Shaping a nanobody against the PAZ domain of Piwi-like protein 2

The surface this nanobody covers on the PAZ domain of human Piwi-like protein 2 is built from strands, a helical stretch and several loops. It mixes aromatic and aliphatic side chains with charged ones. All structures and outcomes here come from computational prediction, not measurement, and real binding may differ.

The target sequence: CVLDVMHAIYQQNKEHFQDECTKLLVGNIVITRYNNRTYRIDDVDWNKTPKDSFTMSDGKEITFLEYYSKNYGITVKEEDQPLLIHRPSERQDNHGMLLKGEILLLPELSFMTG

The starting nanobody: EVQLVESGGGVVQPGRSLRLSCAASGFTVSDALISWVRQAPGKGLEWIGDIDFSGLTDYNPSLKSLVTISRDDSTNTLYLQMNSLRAEDTAIYYCAKEEGPGPEGNMLWGKGTLVTVSS

The predicted pose of the binder on its target:
Amino acid sequence: CVLDVMHAIYQQNKEHFQDECTKLLVGNIVITRYNNRTYRIDDVDWNKTPKDSFTMSDGKEITFLEYYSKNYGITVKEEDQPLLIHRPSERQDNHGMLLKGEILLLPELSFMTG
Amino acid sequence: EVQLVESGGGVVQPGRSLRLSCAASGFTVSDALISWVRQAPGKGLEWIGDIDFSGLTDYNPSLKSLVTISRDDSTNTLYLQMNSLRAEDTAIYYCAKEEGPGPEGNMLWGKGTLVTVSS
């Protein structure tokens, strides 16, 4: 998984760990097997972890840990990992609505393609 | 491309039932969290409920006894069954797909289908 790649980079270059992760990951596509989706990595959020929360469509706040447990039955093991950022391109669908916002993914649950 | 198309709306008498459809293309409905949301005239969005990848449903407590969300994987379609319709159920009904978890919420919306409950 991408988390294993990050651990390998840390062992090789602790001083420039974040820069090396960003250099390696940004622009690449990952697959999340739990929903069979691909996402381009646009950045890494080094200041967020799965313990952080976001607002669901029902207006309730949920942590990323709770999100994966509730929706996929997945227990995240590394609670302190940084998050991967995907920024969808703005586009108009058939009904004039734009896709906006950031999607935050877990390195533990993401896999490099190719 | 990913698309959601709602249908089945129309004028219906109070006390009747109605089933709305949400046809999806460009993705598999069983791989996504999909919600039904409505907007009554002059009001904000009201979340009705959702269905997750495993088929588990969750509902707005105020509507739970009146609605049922279901999924037909063979036709890649979701349904919203509404029972005992009332005038206050008049609204545009949307289905929406979550594109992934995030701090601002990322939803792809359909065009909506109008339901008018009129005596």
């Amino acid at each position: 998984c991408v988390l294993d790649v990050m651990h390998a980079i840390y062992q090789q270059n602790k001083e420039h760990f974040q820069d090396e992760c960003t250099k390696l990951l940004v622009g690449n596509i990952v697959i999340t097997r739990y929903n069979n989706r691909t996402y381009r990595i646009d950045d890494v959020d080094w200041n967020k972890t799965p313990k952080d929360s976001f607002t669901m469509s029902d207006g309730k706040e949920i942590t990323f840990l709770e999100y994966y447990s509730k929706n996929y039955g997945i227990t995240v093991k590394e609670e302190d990992q940084p998050l991967l950022i995907h920024r969808p391109s703005e586009r108009q669908d058939n009904h004039g609505m734009l896709l906006k916002g950031e999607i935050l993914l877990l390195p533990e649950l993401s896999f490099m393609t190719g | 491309e990913v698309q959601l198309v709602e249908s089945g709306g129309g004028v219906v008498q109070p006390g009747r039932s109605l089933r709305l459809s949400c046809a999806a293309s460009g993705f598999t409905v069983s791989d996504a969290l999909i919600s039904w949301v409505r907007q009554a005239p002059g009001k904000g969005l009201e979340w009705i409920g959702d269905i997750d990848f495993s088929g588990l449903t969750d509902y707005n407590p105020s509507l739970k006894s009146l609605v049922t969300i279901s999924r037909d994987d063979s036709t890649n379609t979701l349904y919203l069954q509404m029972n005992s319709l009332r005038a206050e159920d008049t609204a545009i009904y949307y289905c929406a797909k979550e594109e992934g978890p995030g701090p601002e919420g990322n939803m792809l919306w359909g065009k909506g289908t109008l339901v008018t409950v009129s005596s």

Residues are numbered sequentially along each chain, with no antibody numbering scheme. Every mutation is in the binder, and each trial is compared with its parent, the best design so far.

Trial 1 makes N106L in CDR3, the third binding loop. The starting design has no reliably predicted position on the target, so Asn106 has no contacts to report. Predicted affinity after N106L stands level with the parent's, and just as poor. The more hydrophobic leucine does not settle the binder, and is dropped.

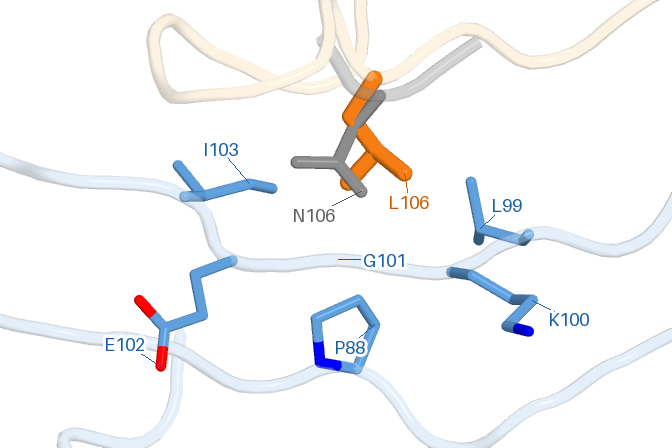
N106L near target Leu99 and Ile103, with the old side chain gray, the new one orange and target residues blue. Each close-up shows one of several predicted models, with close polar atoms joined by dashes; the text counts only contacts that most of the models share.

Trial 2 makes E98A, removing a CDR3 acid whose partners are likewise unknown. The modelled interaction keeps roughly the strength of the parent's. Placement stays uncertain, so losing this charge seems insufficient on its own, and the parent stays.

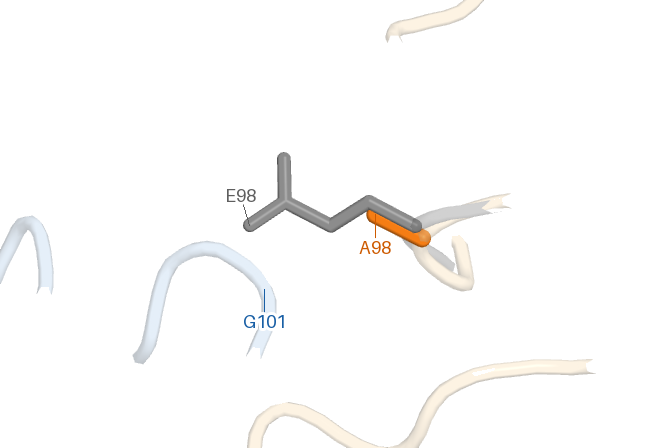
E98A near target Gly101, with the old binder laid onto the new pose.

Trial 3 makes P101F, exchanging a rigid CDR3 proline for an aromatic residue. Against the target, the variant is predicted to perform as poorly as the parent. There is still no trustworthy complex to interpret, and proline is retained.

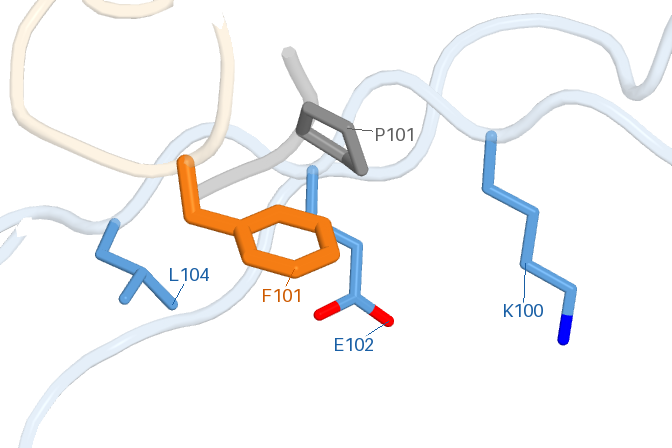
P101F near target Lys100, Glu102 and Leu104, with the old binder overlaid.

Trial 4 pairs D31L in CDR1 with P101V in CDR3, putting branched hydrophobic side chains in both loops. On this prediction, the pair would leave binding just as weak. The binder again finds no definite position, and neither mutation is kept.

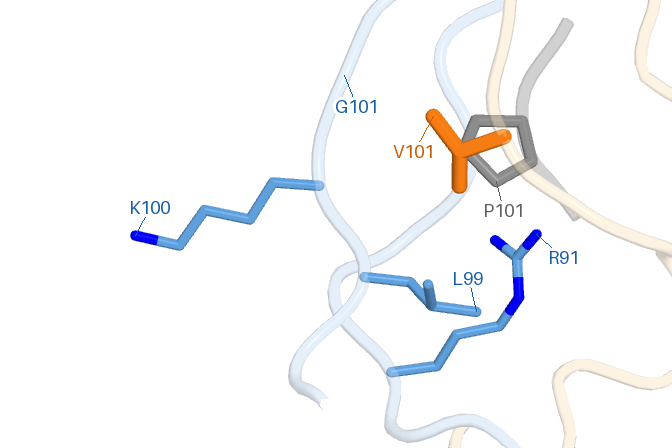
P101V near target Arg91, Leu99 and Lys100, with the old binder overlaid.

Trial 5 combines G100D and E104G, in effect moving an acid along the still unplaced CDR3. Basically, the pair pushes predicted binding sharply upward, and the variant becomes the parent. The binder now has a defined pose. Its Asp100 forms a salt bridge with target Arg37, hydrogen bonds to Tyr39 and rests against Ile103. Its Gly104 backbone hydrogen bonds to target Arg91 and to the backbone of Glu102. The acid plausibly anchors the loop while glycine lets it lie close, but the credit cannot be divided.

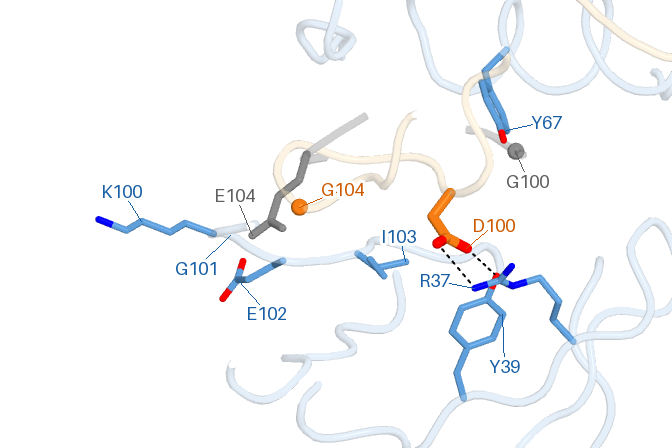
G100D and E104G with target Arg37, Tyr39, Glu102 and Ile103, with the old binder overlaid.

Trial 6 makes E98S. In the parent, binder Glu98 lies against target Met56 and Tyr67. The modelled interaction gains a great deal of strength, and E98S is carried forward. Ser98 touches target Tyr67 and hydrogen bonds to it. Nearby, binder Glu99 gains a backbone hydrogen bond to target Asn35, and binder Pro101 trades target Phe54 for Tyr68. A small hydroxyl probably suits this partly hydrophobic spot better than a long acid. Alanine also removed the acid, but it lacks a hydroxyl and was tried before the binder had a defined pose.

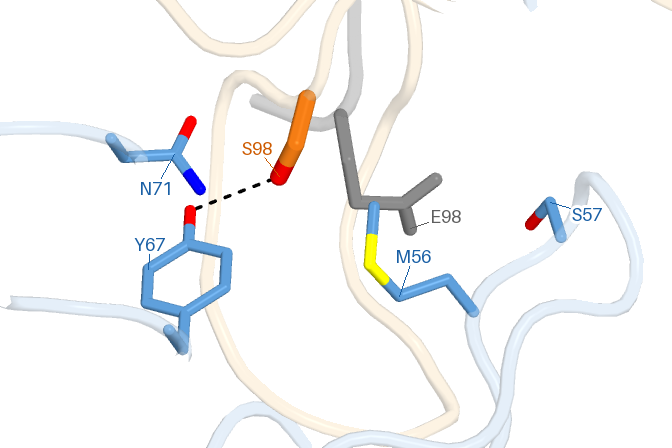
E98S among target Met56, Ser57, Tyr67 and Asn71.

Trial 7 makes E99G in CDR3. Besides its backbone bond to target Asn35, binder Glu99 lies along target Arg37 in a salt bridge. Predicted affinity after E99G stands below that of the parent, which is retained. Gly99 makes a backbone hydrogen bond to target Tyr67 instead, while binder Ser98 leaves that tyrosine for target Asn71. Removing the side chain likely loosens the loop and disturbs its neighbors.

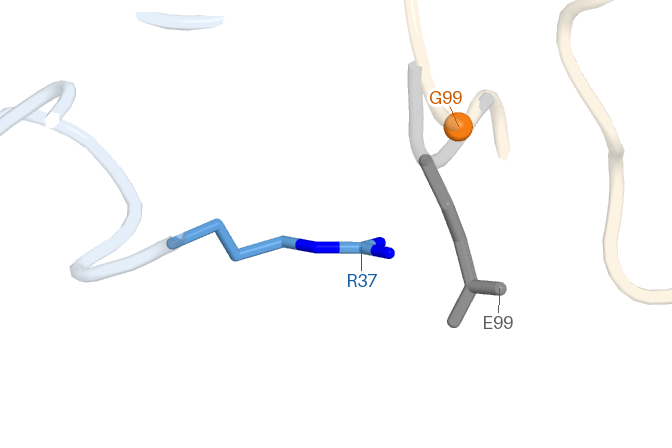
E99G beside target Arg37.

Trial 8 combines E99M with P101S. Binder Glu99 pairs with target Arg37, while binder Pro101 nestles among target Phe64, Tyr67, Tyr68 and Leu105 and bonds backbone to backbone with Leu104. The variant is predicted to perform far worse than the parent, and is discarded. It can no longer be placed reliably. A polar, flexible serine in that hydrophobic pocket is a likely cause, though methionine may contribute.

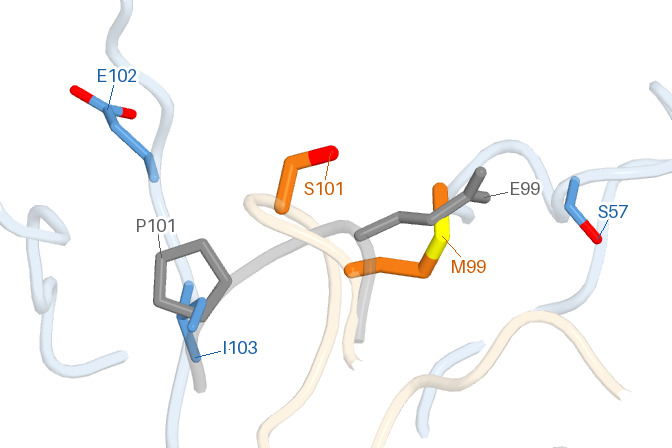
E99M and P101S with target Ser57, Glu102 and Ile103, with the old binder overlaid.

Trial 9 makes D52E and F53T in CDR2. Binder Asp52 forms a salt bridge with target Lys70, and binder Phe53 touches target Lys70 and Gly73, sharing a backbone hydrogen bond with the lysine. On this prediction, the pair would make binding slightly stronger, and the variant becomes the parent. Glu52 keeps the salt bridge. Thr53 keeps the backbone bond, adds a hydrogen bond from its hydroxyl to the same lysine's backbone, and touches target Asn71. That added bond may explain the small gain, although neither mutation is tested alone.

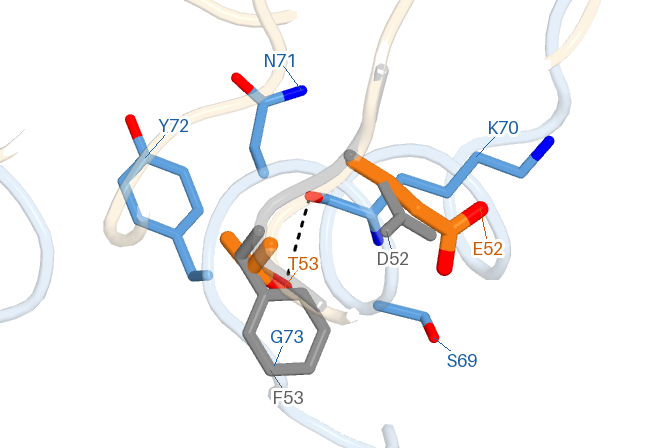
D52E and F53T beside target Lys70, Asn71 and Gly73.

Trial 10 makes G104W, at the CDR3 glycine whose backbone bonds to target Arg91 and Glu102. Basically, G104W pushes predicted binding downward, so glycine stays. Trp104 keeps the bond to target Arg91 and spreads over Leu99 through Glu102, but loses the backbone pairing with Glu102. CDR2 also loses its salt bridge and hydrogen bonds to target Lys70. The bulky ring seems to shift the binder, costing more than the added contact returns.

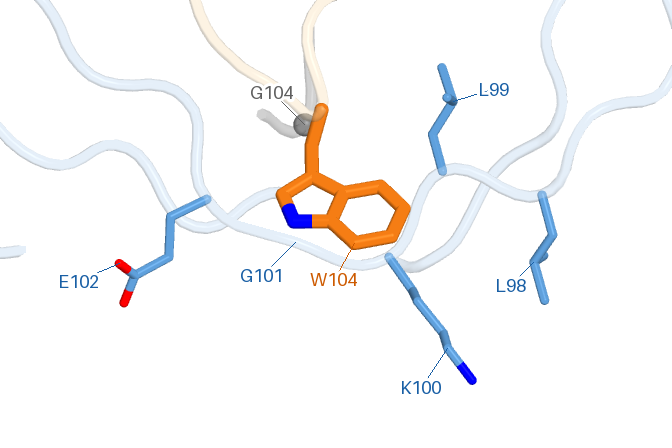
G104W beside target Leu98 through Glu102.

Trial 11 combines D58W in CDR2 with S98W in CDR3. The binder's Asp58 forms a salt bridge with target Lys60, and its Ser98 hydrogen bonds to target Tyr67. Predicted affinity stands far below the parent's, and both are dropped. Trp58 only grazes target Lys70, while Trp98 presses against target Phe54, Met56 and Tyr67. Binder Asp50 also ends up near the target's own Asp58. Lost polar bonds and repulsion between these acids probably outweigh the new packing.

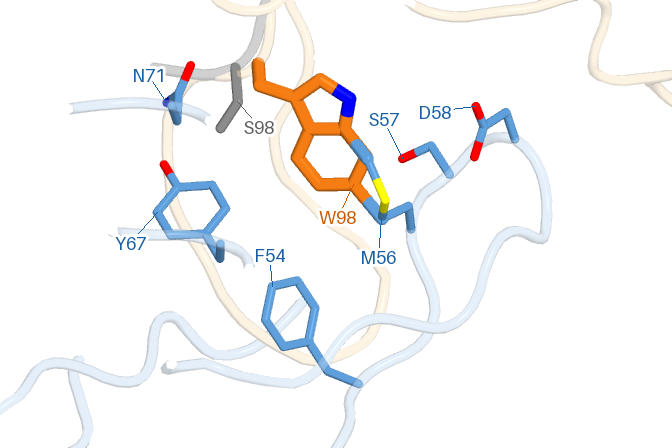
S98W among target Phe54, Met56, Asp58 and Tyr67.

Trial 12 makes S35K in CDR1 and N106Q in CDR3. Binder Ser35 hydrogen bonds to target Asp58, and binder Asn106 touches target Leu99. The modelled interaction loses strength against the parent, which stays. Gln106 still touches that leucine, and Lys35 reaches target Met56 and forms a salt bridge with target Asp58. However, binder Trp47 loses contact with that aspartate, and binder Glu52 loses its salt bridge. The long lysine may crowd a spot that serine fits.

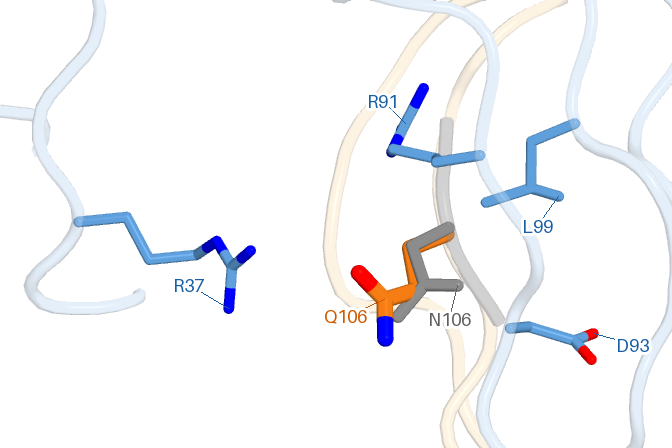
N106Q near target Arg37, Arg91, Asp93 and Leu99.

Trial 13 pairs E99L with N106G, replacing side chains that meet target Arg37 and Leu99, respectively. The variant is predicted to perform about on par with the parent, and is not adopted. The new leucine still lies against target Arg37, without a salt bridge, and Gly106 just brushes target Ser57 and Leu99. Set beside E99G, this suggests that packing at binder position 99 matters more than charge, though the second mutation clouds the comparison.

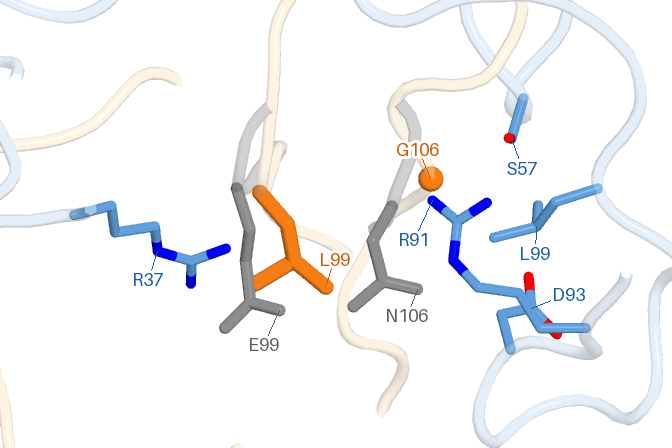
E99L and N106G with target Arg37, Ser57 and Leu99.

Trial 14 makes N106E, again changing the asparagine that rests on target Leu99. On this prediction, binding would be essentially no different, so the parent remains. Glu106 keeps that contact and adds a salt bridge with target Arg37, but binder Glu52 loses its bridge to target Lys70. The gains and losses may simply cancel.

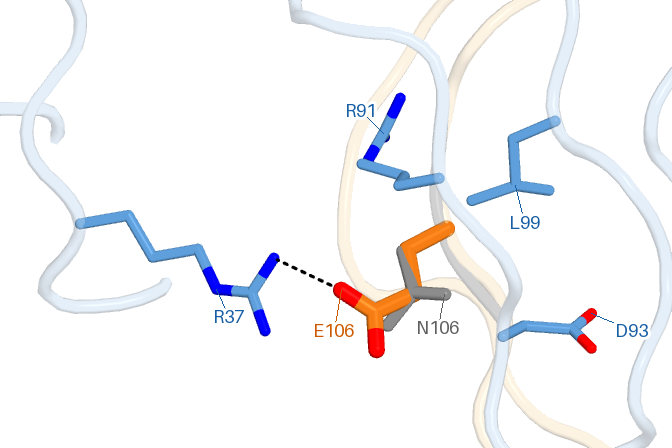
N106E near target Arg37, Arg91, Asp93 and Leu99.

Trial 15 combines S98T and G104Y. Binder Ser98 bonds to target Tyr67, and binder Gly104 to target Arg91 and Glu102. Basically, the pair pushes predicted binding steeply downward, and is set aside. Thr98 touches target Tyr67 and Asn71 without the hydrogen bond. Tyr104 moves to different partners, bonding through its backbone to target Thr55 and Ser57. The loop appears displaced, though either mutation could be responsible.

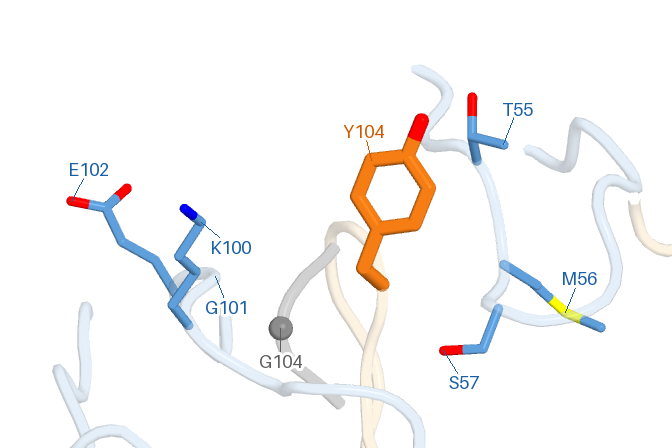
G104Y with target Thr55, Ser57 and Glu102.

Trial 16 makes G102S and G104E in CDR3. Binder Gly102 lightly contacts target Phe54, Phe64, Glu102 and Leu104, while binder Gly104 holds target Arg91 and Glu102. Predicted affinity stands far below that of the parent, which is kept. Ser102 meets target Ile103, and Glu104 pairs its backbone with target Thr55, abandoning the glycine's partners. As with tryptophan and tyrosine, a side chain at 104 seems hard to accommodate, although the serine may share the blame.

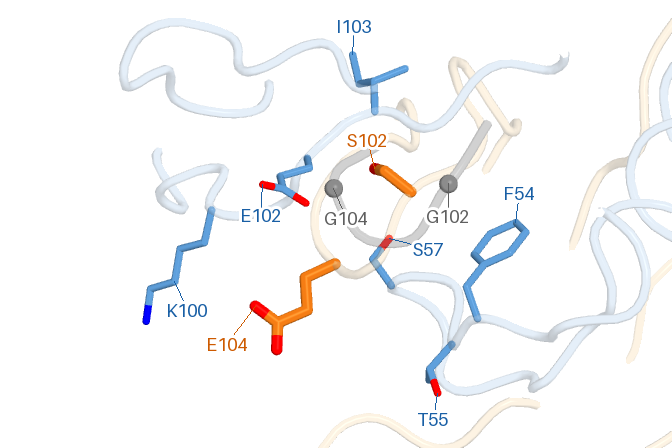
G102S and G104E with target Phe54, Thr55, Glu102 and Ile103, with the old binder overlaid.

The best design overall comes from trial 9 and carries D52E, F53T, E98S, G100D and E104G. It is predicted to bind far better than the start, with a confidently modelled interface.

Its sequence: EVQLVESGGGVVQPGRSLRLSCAASGFTVSDALISWVRQAPGKGLEWIGDIETSGLTDYNPSLKSLVTISRDDSTNTLYLQMNSLRAEDTAIYYCAKSEDPGPGGNMLWGKGTLVTVSS

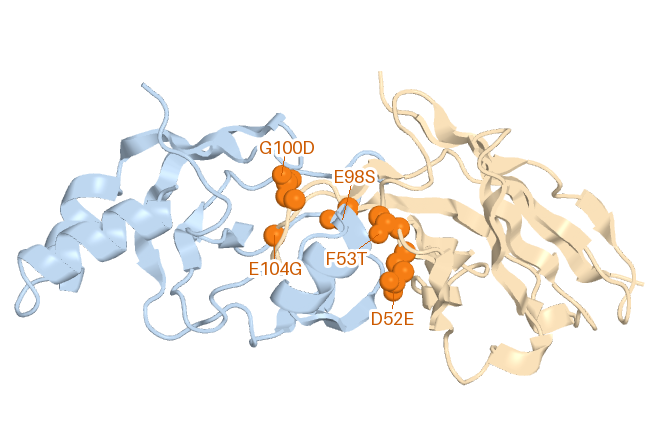
The final complex, with the target pale blue, the binder pale orange and side chains that differ from the start as orange spheres.

The predictions favor a binder whose CDR3 fits closely against this target. That means a small hydroxyl at 98 for target Tyr67, a side chain at 99 long enough to lie along target Arg37, and aspartate at 100 for target Arg37 and Tyr39. Proline at 101 fills the aromatic pocket, and glycine at 104 lets the backbone pair with target Glu102. Binder position 106 appears more tolerant.

Around that loop, the favored design sets acids at 50 and 58 against target Lys60, and an acid at 52 and threonine at 53 against target Lys70. Serine at 35 meets target Asp58, as do the binder's framework residues Trp47 and Trp109. The predictions disfavor a long acid at 98, glycine at 99 and bulk at 104. On the weaker evidence of paired mutations, they also disfavor serine at 101 and large residues at 35, 58 and 98. An added salt bridge or aromatic contact is not expected to help when it costs the binder its hold elsewhere.